# Fitting an antibody to an acyl carrier protein

The surface this antibody covers is a mostly helical patch with adjoining loops, where acidic side chains mingle with hydrophobic ones. It belongs to an acyl carrier protein from Bacteroidota, and the binder is an Fv made of VH and VL chains.

Target sequence: MSEIAEKVKAIIIDKLGVEASEVTPEASFTNDLGADSLDTVELIMEFEKEFNVSIPDDQAENIGTVGQAISYLEEHAK

Starting design: VH: EVQLVQSGAEVKKPGESLKISCKASGYIFKSDLIGWVRQMPGKGLEWMGIIFIDDSATRYSPSFQGQVTISADKSISTAYLQWSSLKASDTAMYYCARAAGGYLIFDYWGQGTLVTVSS VL: DIQMTQSPSSLSASVGDRVTITCQASQDTGYSLNWYQQKPGKAPKLLIYDATTLYTGVPSRFSGSGSGTDFTLTISSLQPEDIATYYCQQGSVKLRFTFGQGTKVEIK

Co-folded model of the target and the binder:
């Protein structure tokens, strides 16, 4: 698991209060991890802060799963 | 263009209930946040809470948690702020505002609703 | 929660003066700092967002600077219509929005 993936998973566990075993790449924030719309907005903001990246709103709308978040951050962080 | 139109001024007595409204119009309303802000007479701005109208997801300022209820009716693009039992200290101007781009800025503001609570 | 402290609480200046208002956050907010203008009897209006970006339709005499914990709003040449109270606002953590206490600007 990449360093980015480990950090993303830790943020999700902390913010959503879920078990590590629930945080799979396929897991949907809203459908599988119990996030509401504001939780999702907050997660995007935490990812931007942690990885020092900007995630435009139209790209944020496409980040609905753990794997999508990791992929975006692996492409744009650094 | 985009407008936030609030319900009219209210004069109430302590212990009465109240629900005020904020209707969004002039824009295709999708994923925007509506925030409520209090301004006591002669004082500054205090955020009270926010709501995402689509799914009614809500967050409250700690100072207002349990003191008010924020709700929405998606079918008419309307957010609400309500009290079950008003206090004299609730006398204030109440604004609603829309957060453009879903996040951190309030780019459109309602005209305000003056609430006066007095014996 | 993040506390926002504005300085000064009020000021009086002449038309044409350069006016600066500062805002200090209790924690690093990056660039997530907005400025609002509220004229007497009116709702607030957005002036500047993300510390430095001028909102559409705002006169170019307004500018913002700063990052982290220290931010400044500048009016390069004060005009009579700039009589207002100015608020900084932060909302970078858990969608919690904190306003500064405001700075009242008057014309001499």
């Amino acid at each position: 698991m990449s360093e980015i993936a480990e950090k993303v998973k830790a943020i999700i566990i902390d913010k959503l209060g879920v078990e590590a075993s629930e945080v799979t790449p396929e897991a949907s924030f809203t459908n599988d991890l119990g996030a509401d719309s504001l939780d999702t907005v907050e997660l995007i903001m935490e990812f931007e802060k942690e990885f020092n990246v900007s995630i435009p709103d139209d790209q944020a709308e496409n980040i609905g799963t753990v794997g999508q978040a990791i992929s975006y951050l692996e492409e744009h962080a650094k | 263009e985009v407008q936030l139109v609030q319900s009219g001024a209210e004069v109430k007595k302590p212990g009465e209930s109240l629900k005020i409204s904020c209707k969004a119009s002039g824009y295709i309303f999708k994923s925007d946040l509506i925030g409520w802000v209090r301004q006591m007479p002669g004082k500054g701005l205090e955020w009270m809470g926010i709501i995402f109208i689509d799914d009614s997801a809500t967050r409250y300022s700690p100072s207002f948690q349990g003191q008010v209820t924020i709700s929405a009716d998606k079918s008419i693009s309307t957010a609400y702020l309500q009290w079950s039992s008003l206090k004299a200290s609730d006398t204030a101007m109440y604004y609603c505002a829309r957060a453009a781009g879903g996040y951190l800025i309030f780019d459109y503001w309602g005209q305000g609703t003056l609430v006066t609570v007095s014996s | 929660d993040i506390q926002m402290t504005q300085s000064p609480s009020s000021l009086s200046a002449s038309v044409g003066d350069r006016v600066t208002i500062t805002c200090q956050a209790s924690q690093d907010t990056g660039y997530s700092l907005n400025w609002y203008q509220q004229k007497p009897g009116k709702a607030p209006k957005l002036l500047i967002y993300d510390a430095t970006t001028l909102y559409t339709g705002v006169p170019s005499r307004f500018s913002g600077s700063g990052s982290g914990t220290d931010f400044t709003l500048t009016i390069s040449s004060l005009q009579p219509e700039d009589i207002a109270t100015y608020y900084c606002q932060q909302g970078s953590v858990k969608l919690r929005f904190t306003f500064g206490q405001g700075t009242k600007v008057e014309i001499k």

All structures and effects on binding here are a model's predictions, and none has been measured. Numbering is sequential along each chain. Binder residues are marked VH or VL, and unmarked residues belong to the target. Each round is compared with the baseline, the best design so far, which begins as the starting design.

## CDR-L3, CDR-H2 and their neighbours

Problem 1. Claim: VL S92M, in CDR-L3, makes a better binder than the baseline. Agree or disagree?

Solution. Disagree; predicted binding is about equal, so the baseline stays. The starting design has no reliable placement on the target. VL Met92 only grazes Met45 and Lys49, apparently too little to matter.

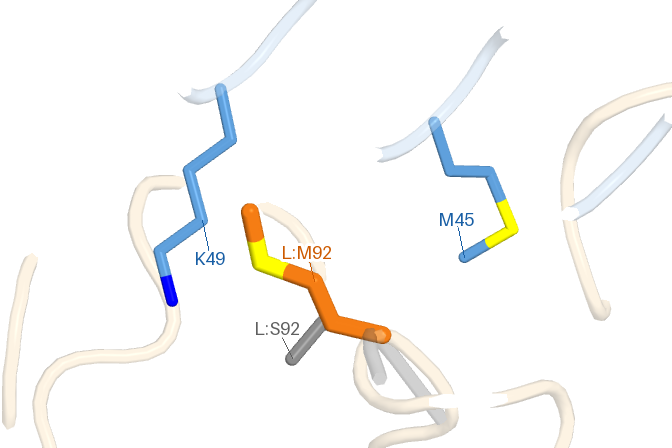
VL S92M near Met45 and Lys49, with the old side chain gray, the new one orange and target residues blue. Here and below, any dashes link polar atoms that lie close in one sampled model; only those that persist from model to model count as bonds in the text.

Problem 2. Does VH R59I, in CDR-H2, damage binding?

Solution. It does; predicted binding suffers, and the replacement is dropped. Neither version docks reliably, though giving up a positive charge may be costly against so acidic a target.

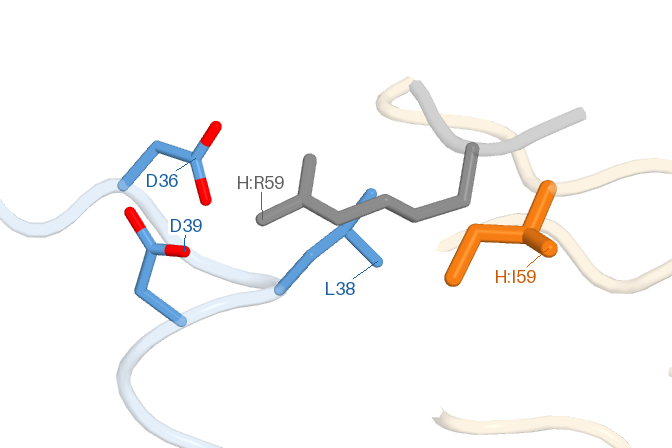
VH R59I with Asp36, Leu38 and Asp39.

Problem 3. What do VH L33F, F52W and D55L, with VL V93D, do to binding?

Solution. They impair modelled binding and are discarded. The set enlarges hydrophobic side chains in CDR-H1 and CDR-H2, removes an acid from CDR-H2 and adds one to CDR-L3. With the placement still uncertain, contacts cannot explain the loss.

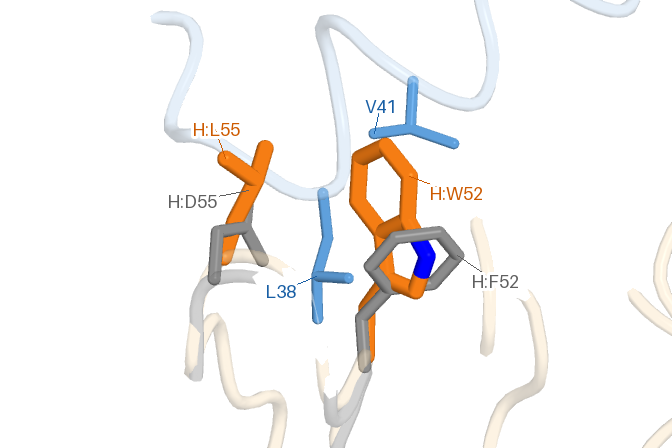
VH F52W and D55L near Leu38 and Val41, with the old binder laid onto the new pose.

Problem 4. Claim: VH L33Y, I50L and R59Y, with VL G91K, beat the baseline. Agree or disagree?

Solution. Disagree; this variant is predicted to bind worse and is set aside. It again removes VH Arg59, but without dependable contacts no single replacement can be blamed.

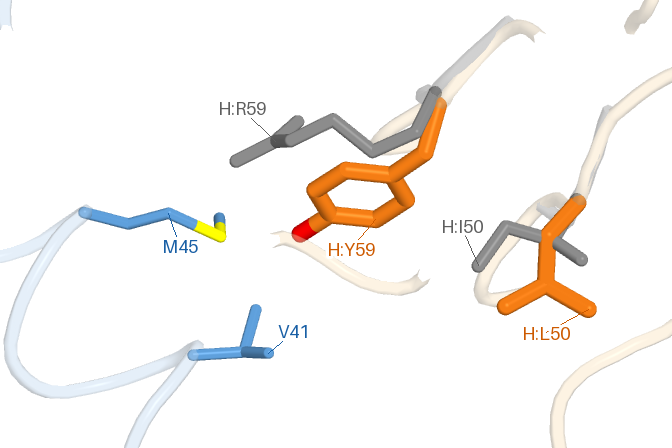
VH R59Y and I50L near Val41 and Met45, with the old binder laid onto the new pose.

## CDR-H3 and the surrounding loops

Problem 5. Do VH F52T, D55T, G102Y and L104E damage binding?

Solution. They do; computed binding suffers, and the baseline stands. Threonines in CDR-H2 and an aromatic ring and an acid in CDR-H3 leave the docking unresolved, so the cause is unclear.

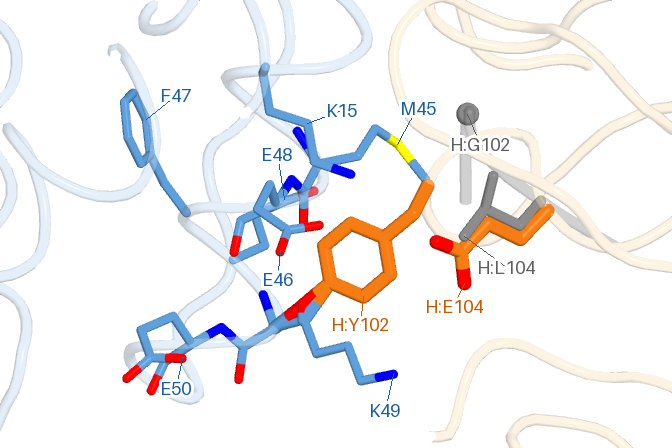
VH G102Y and L104E near Lys15 and the stretch from Met45 to Glu50, with the old binder laid onto the new pose.

Problem 6. What do VH R59M and G102I, with VL V93Q and L95Y, do to binding?

Solution. They impair predicted binding and are dropped. There is no trustworthy interface to read, although every variant lacking VH Arg59 has now lost ground.

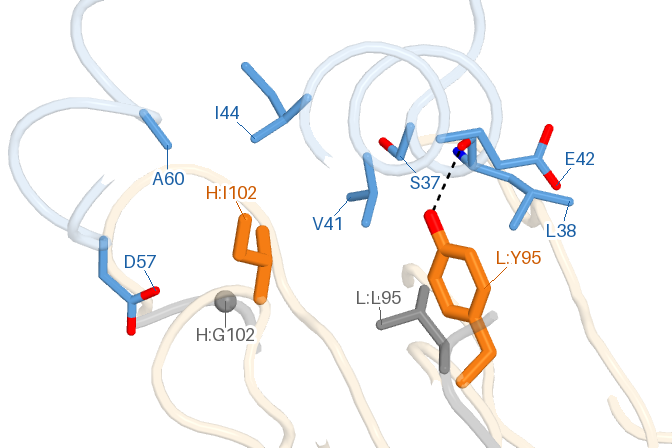
VL L95Y and VH G102I near Leu38, Val41, Ile44 and Asp57, with the old binder laid onto the new pose.

Problem 7. Claim: VH G101A makes a better binder. Agree or disagree?

Solution. Disagree; it is about equal in the model and is not kept. An extra methyl group in CDR-H3 leaves the placement uncertain.

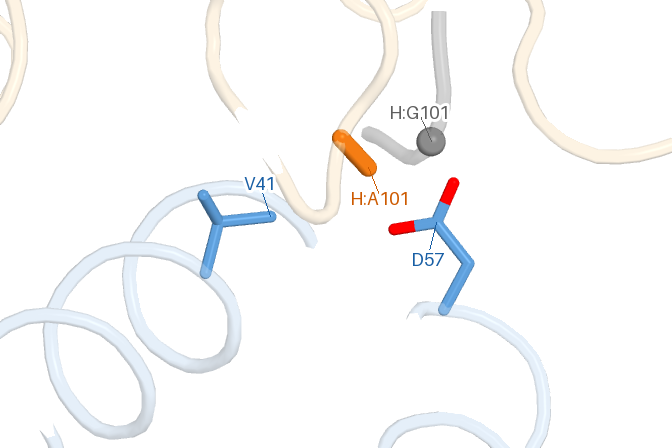
VH G101A near Val41 and Asp57, with the old binder laid onto the new pose.

Problem 8. Does VH G102H damage binding?

Solution. It doesn't; predicted binding improves, giving a new baseline with a well-defined pose. VH His102 rests against Ile44 and Asp57 and hydrogen-bonds to Glu48, Asp57 and the backbone of Ile55, while its own backbone also bonds to Asp57.

Histidine's compact ring can both donate and accept hydrogen bonds, which plausibly anchors the loop where glycine offers no side chain. Tyrosine and isoleucine brought no such gain, though both came with other replacements.

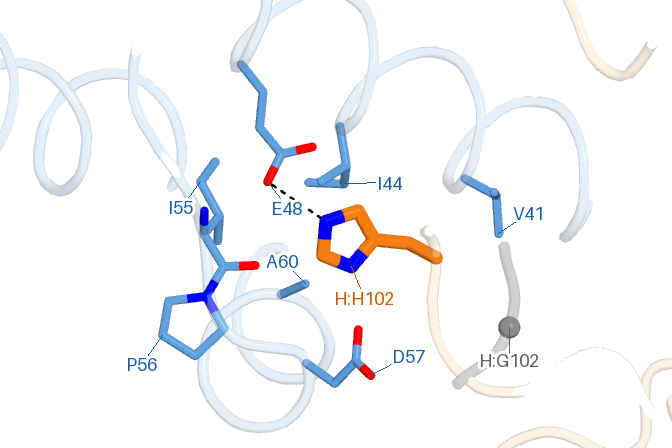
VH G102H among Ile44, Glu48, Ile55 and Asp57.

## Around Ser37, Leu38 and Met45

Problem 9. What do VH I50R and F52W, both in CDR-H2, do to binding?

Solution. They severely impair predicted binding and are rejected. In the baseline, VH Ile50 lies against Leu38, and VH Phe52 against Ser37 and Leu38. The variant loses its reliable pose, perhaps because a charge and a larger ring fit badly around the leucine.

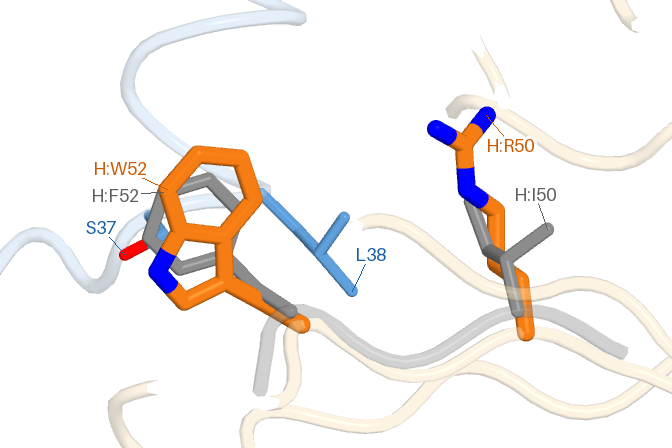
VH F52W and I50R beside Ser37 and Leu38.

Problem 10. Claim: VL S32D, in CDR-L1, beats the baseline. Agree or disagree?

Solution. Disagree; computed binding is about equal, and serine stays. Neither side chain keeps any lasting contact with the target, which probably explains the indifference.

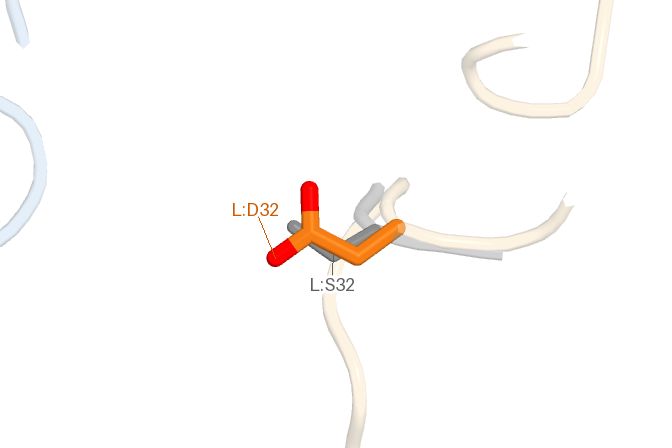
VL S32D, with no target residue close enough to be drawn.

Problem 11. Do VH D55L and L104I damage binding?

Solution. They do; predicted binding falls sharply, and both are discarded. VH Asp55 hydrogen-bonds to the side chain and backbone of Ser37, whereas VH Leu104 merely brushes Val41. The variant no longer docks reliably. A leucine side chain cannot make those bonds, so D55L is the likelier culprit, though it is not tested alone.

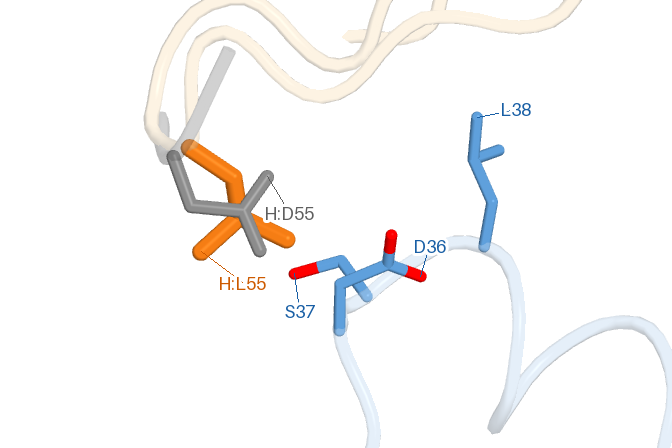
VH D55L near Asp36, Ser37 and Leu38, with the variant laid onto the earlier design's pose.

Problem 12. What does VH F52N do to binding?

Solution. It enhances modelled binding and joins the baseline. The phenyl ring's contact with Ser37 and Leu38 gives way to a hydrogen bond from VH Asn52 to Ser37, and VH Ile50 also loses its contact with Leu38. A well-placed amide seems worth more here than hydrophobic bulk. Polarity alone may not suffice, since threonine featured in a losing combination.

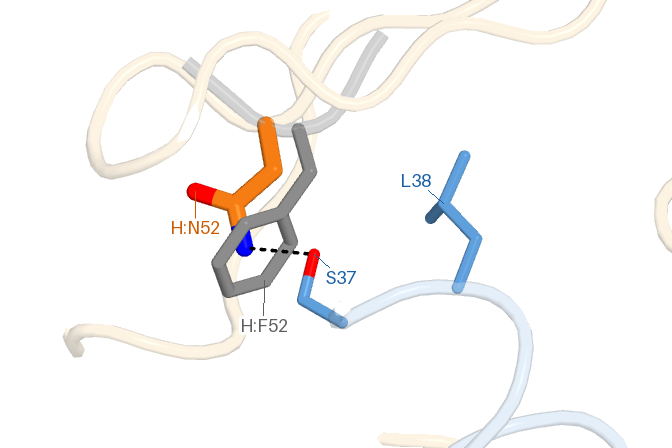
VH F52N beside Ser37 and Leu38.

Problem 13. Claim: VL S92G makes a better binder. Agree or disagree?

Solution. Disagree; the prediction is about equal, so the baseline holds. Glycine, like serine, just skims Met45. Together with the earlier methionine, this suggests that side-chain size matters little here.

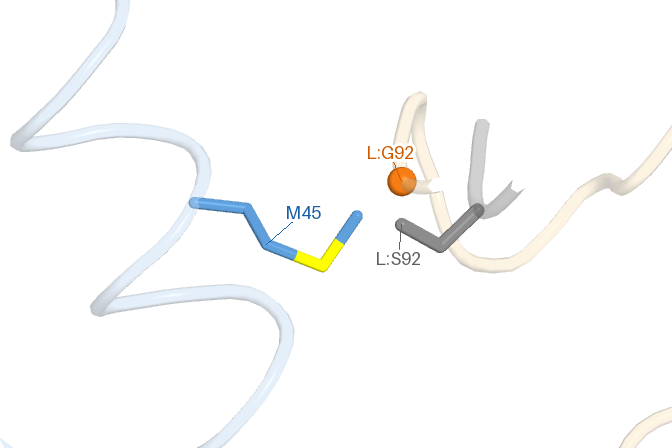
VL S92G near Met45.

Problem 14. Do VH S31I and A57V, with VL G91V and L95F, damage binding?

Solution. They don't; predicted binding improves, and all four carry forward. In CDR-H1, VH Ile31 nestles against Val41, where serine only grazed Glu61. VH Val57 keeps alanine's contacts with Asp36 and Leu38. VL Val91 makes a faint new contact with Met45, and VL Phe95 covers Leu38 and Val41 but gives up leucine's contact with Glu42.

Fuller hydrophobic cover may outweigh the loss of VH Asp55's bond to the Ser37 backbone, but the credit belongs to the set.

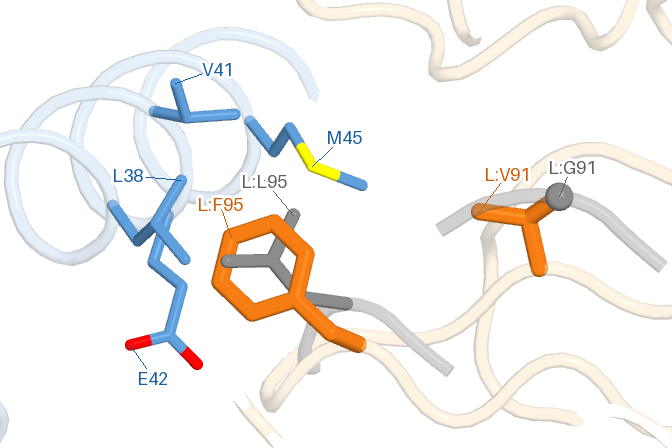
VL L95F and G91V near Leu38, Val41, Glu42 and Met45.

## The charged flanks

Problem 15. What do VH H102L and VL K94R do to binding?

Solution. They impair predicted binding and are not kept. VH Leu102 touches Val41, Ile44 and Ala60 and retains the backbone bond to Asp57, but histidine's side-chain hydrogen bonds vanish. VL Arg94 forms a salt bridge with Glu42, which lysine only brushed, and bonds to the backbone of Lys15 while approaching its positive charge. The lost bonds, the repulsion or both may outweigh the gains.

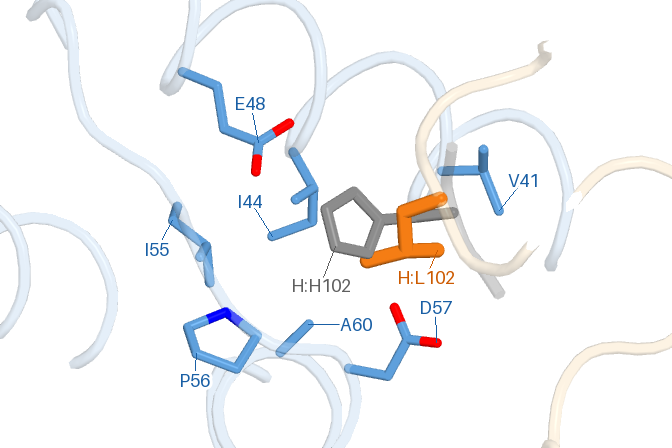
VH H102L among Val41, Ile44, Glu48, Asp57 and Ala60.

Problem 16. Claim: VH G101P with VL G30D beats the baseline. Agree or disagree?

Solution. Agree; the pair is predicted to bind better and enters the baseline. VH Pro101 presses against Val41 and Asp57, where glycine only skimmed Asp57, and its ring may stiffen CDR-H3. In CDR-L1, VL Asp30 forms a salt bridge with Lys49, where glycine had no lasting contact. Its neighbour VL Tyr31 now meets Glu42 and Glu46, hydrogen-bonding to the former. Either replacement could be responsible for the gain.

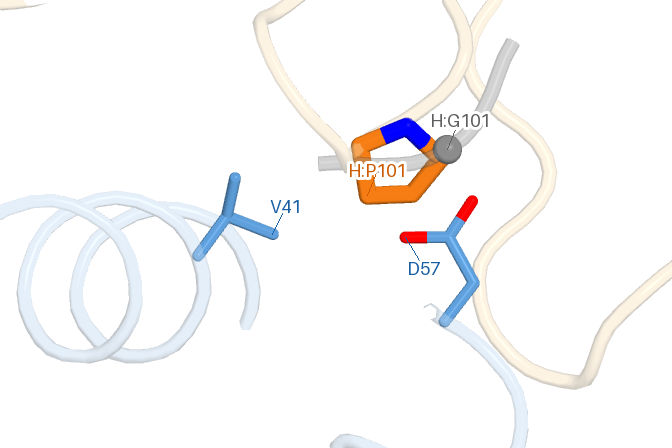
VH G101P beside Val41 and Asp57.

Problem 17. Does VH K30P, in CDR-H1, damage binding?

Solution. It doesn't; computed binding is stable, and the baseline keeps its lysine. Proline makes lighter contact with Glu61. VH Ile31 loses Val41 and VH His102 loses its bond to the Ile55 backbone, while VL Phe95 gains Glu42. These shifts do not clearly explain the tie.

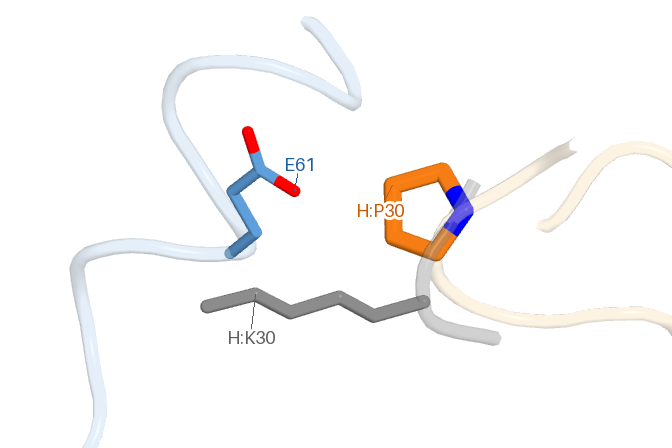
VH K30P near Glu61.

## What this target wants

The best design is the round 16 baseline, carrying VH S31I, F52N, A57V, G101P and G102H, and VL G30D, G91V and L95F. It is predicted to bind far better than the start, through a confidently modelled interface.

Final design: VH: EVQLVQSGAEVKKPGESLKISCKASGYIFKIDLIGWVRQMPGKGLEWMGIINIDDSVTRYSPSFQGQVTISADKSISTAYLQWSSLKASDTAMYYCARAAPHYLIFDYWGQGTLVTVSS VL: DIQMTQSPSSLSASVGDRVTITCQASQDTDYSLNWYQQKPGKAPKLLIYDATTLYTGVPSRFSGSGSGTDFTLTISSLQPEDIATYYCQQVSVKFRFTFGQGTKVEIK

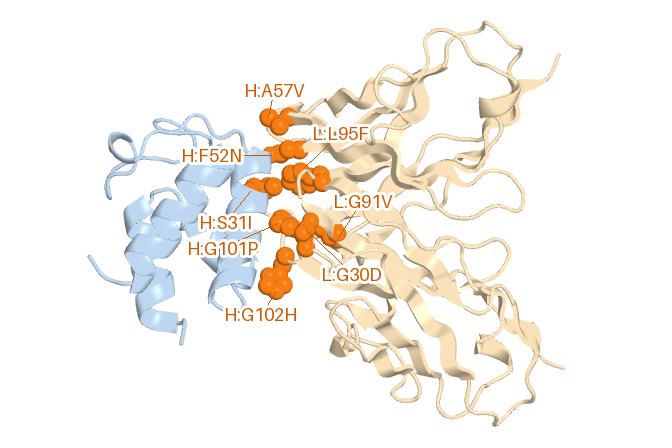
The whole final complex, with the target pale blue, the binder pale orange and side chains that differ from the start as orange spheres.

The predictions favor hydrophobic cover for Leu38, Val41 and Met45, supplied by VH Ile31, Leu33, Val57, Pro101 and Leu104, and VL Tyr31 and Phe95.

Around that centre they favor specific polar partners. VH His102, in the final model, bonds to Glu48, Ser54, the Ile55 backbone and, through its own backbone, Asp57. Ser37 suits small hydrogen-bonding side chains, VH Asn52 and Asp55. These positions hold the only gains traced to single replacements, at VH 102 and 52.

At the edges, the predictions favor matched charges: VH Arg59 forms salt bridges with Asp36 and Asp39, and VL Asp30 with Lys49. VL Tyr31 adds hydrogen bonds to Glu42 and Glu46.

They disfavor removing VH Arg59 and, on evidence from combined replacements, placing purely hydrophobic side chains at VH 55 or 102, tryptophan at VH 52, or arginine at VH 50 or VL 94. Changes at VL 32 and 92, which make little or no contact, are expected to offer little.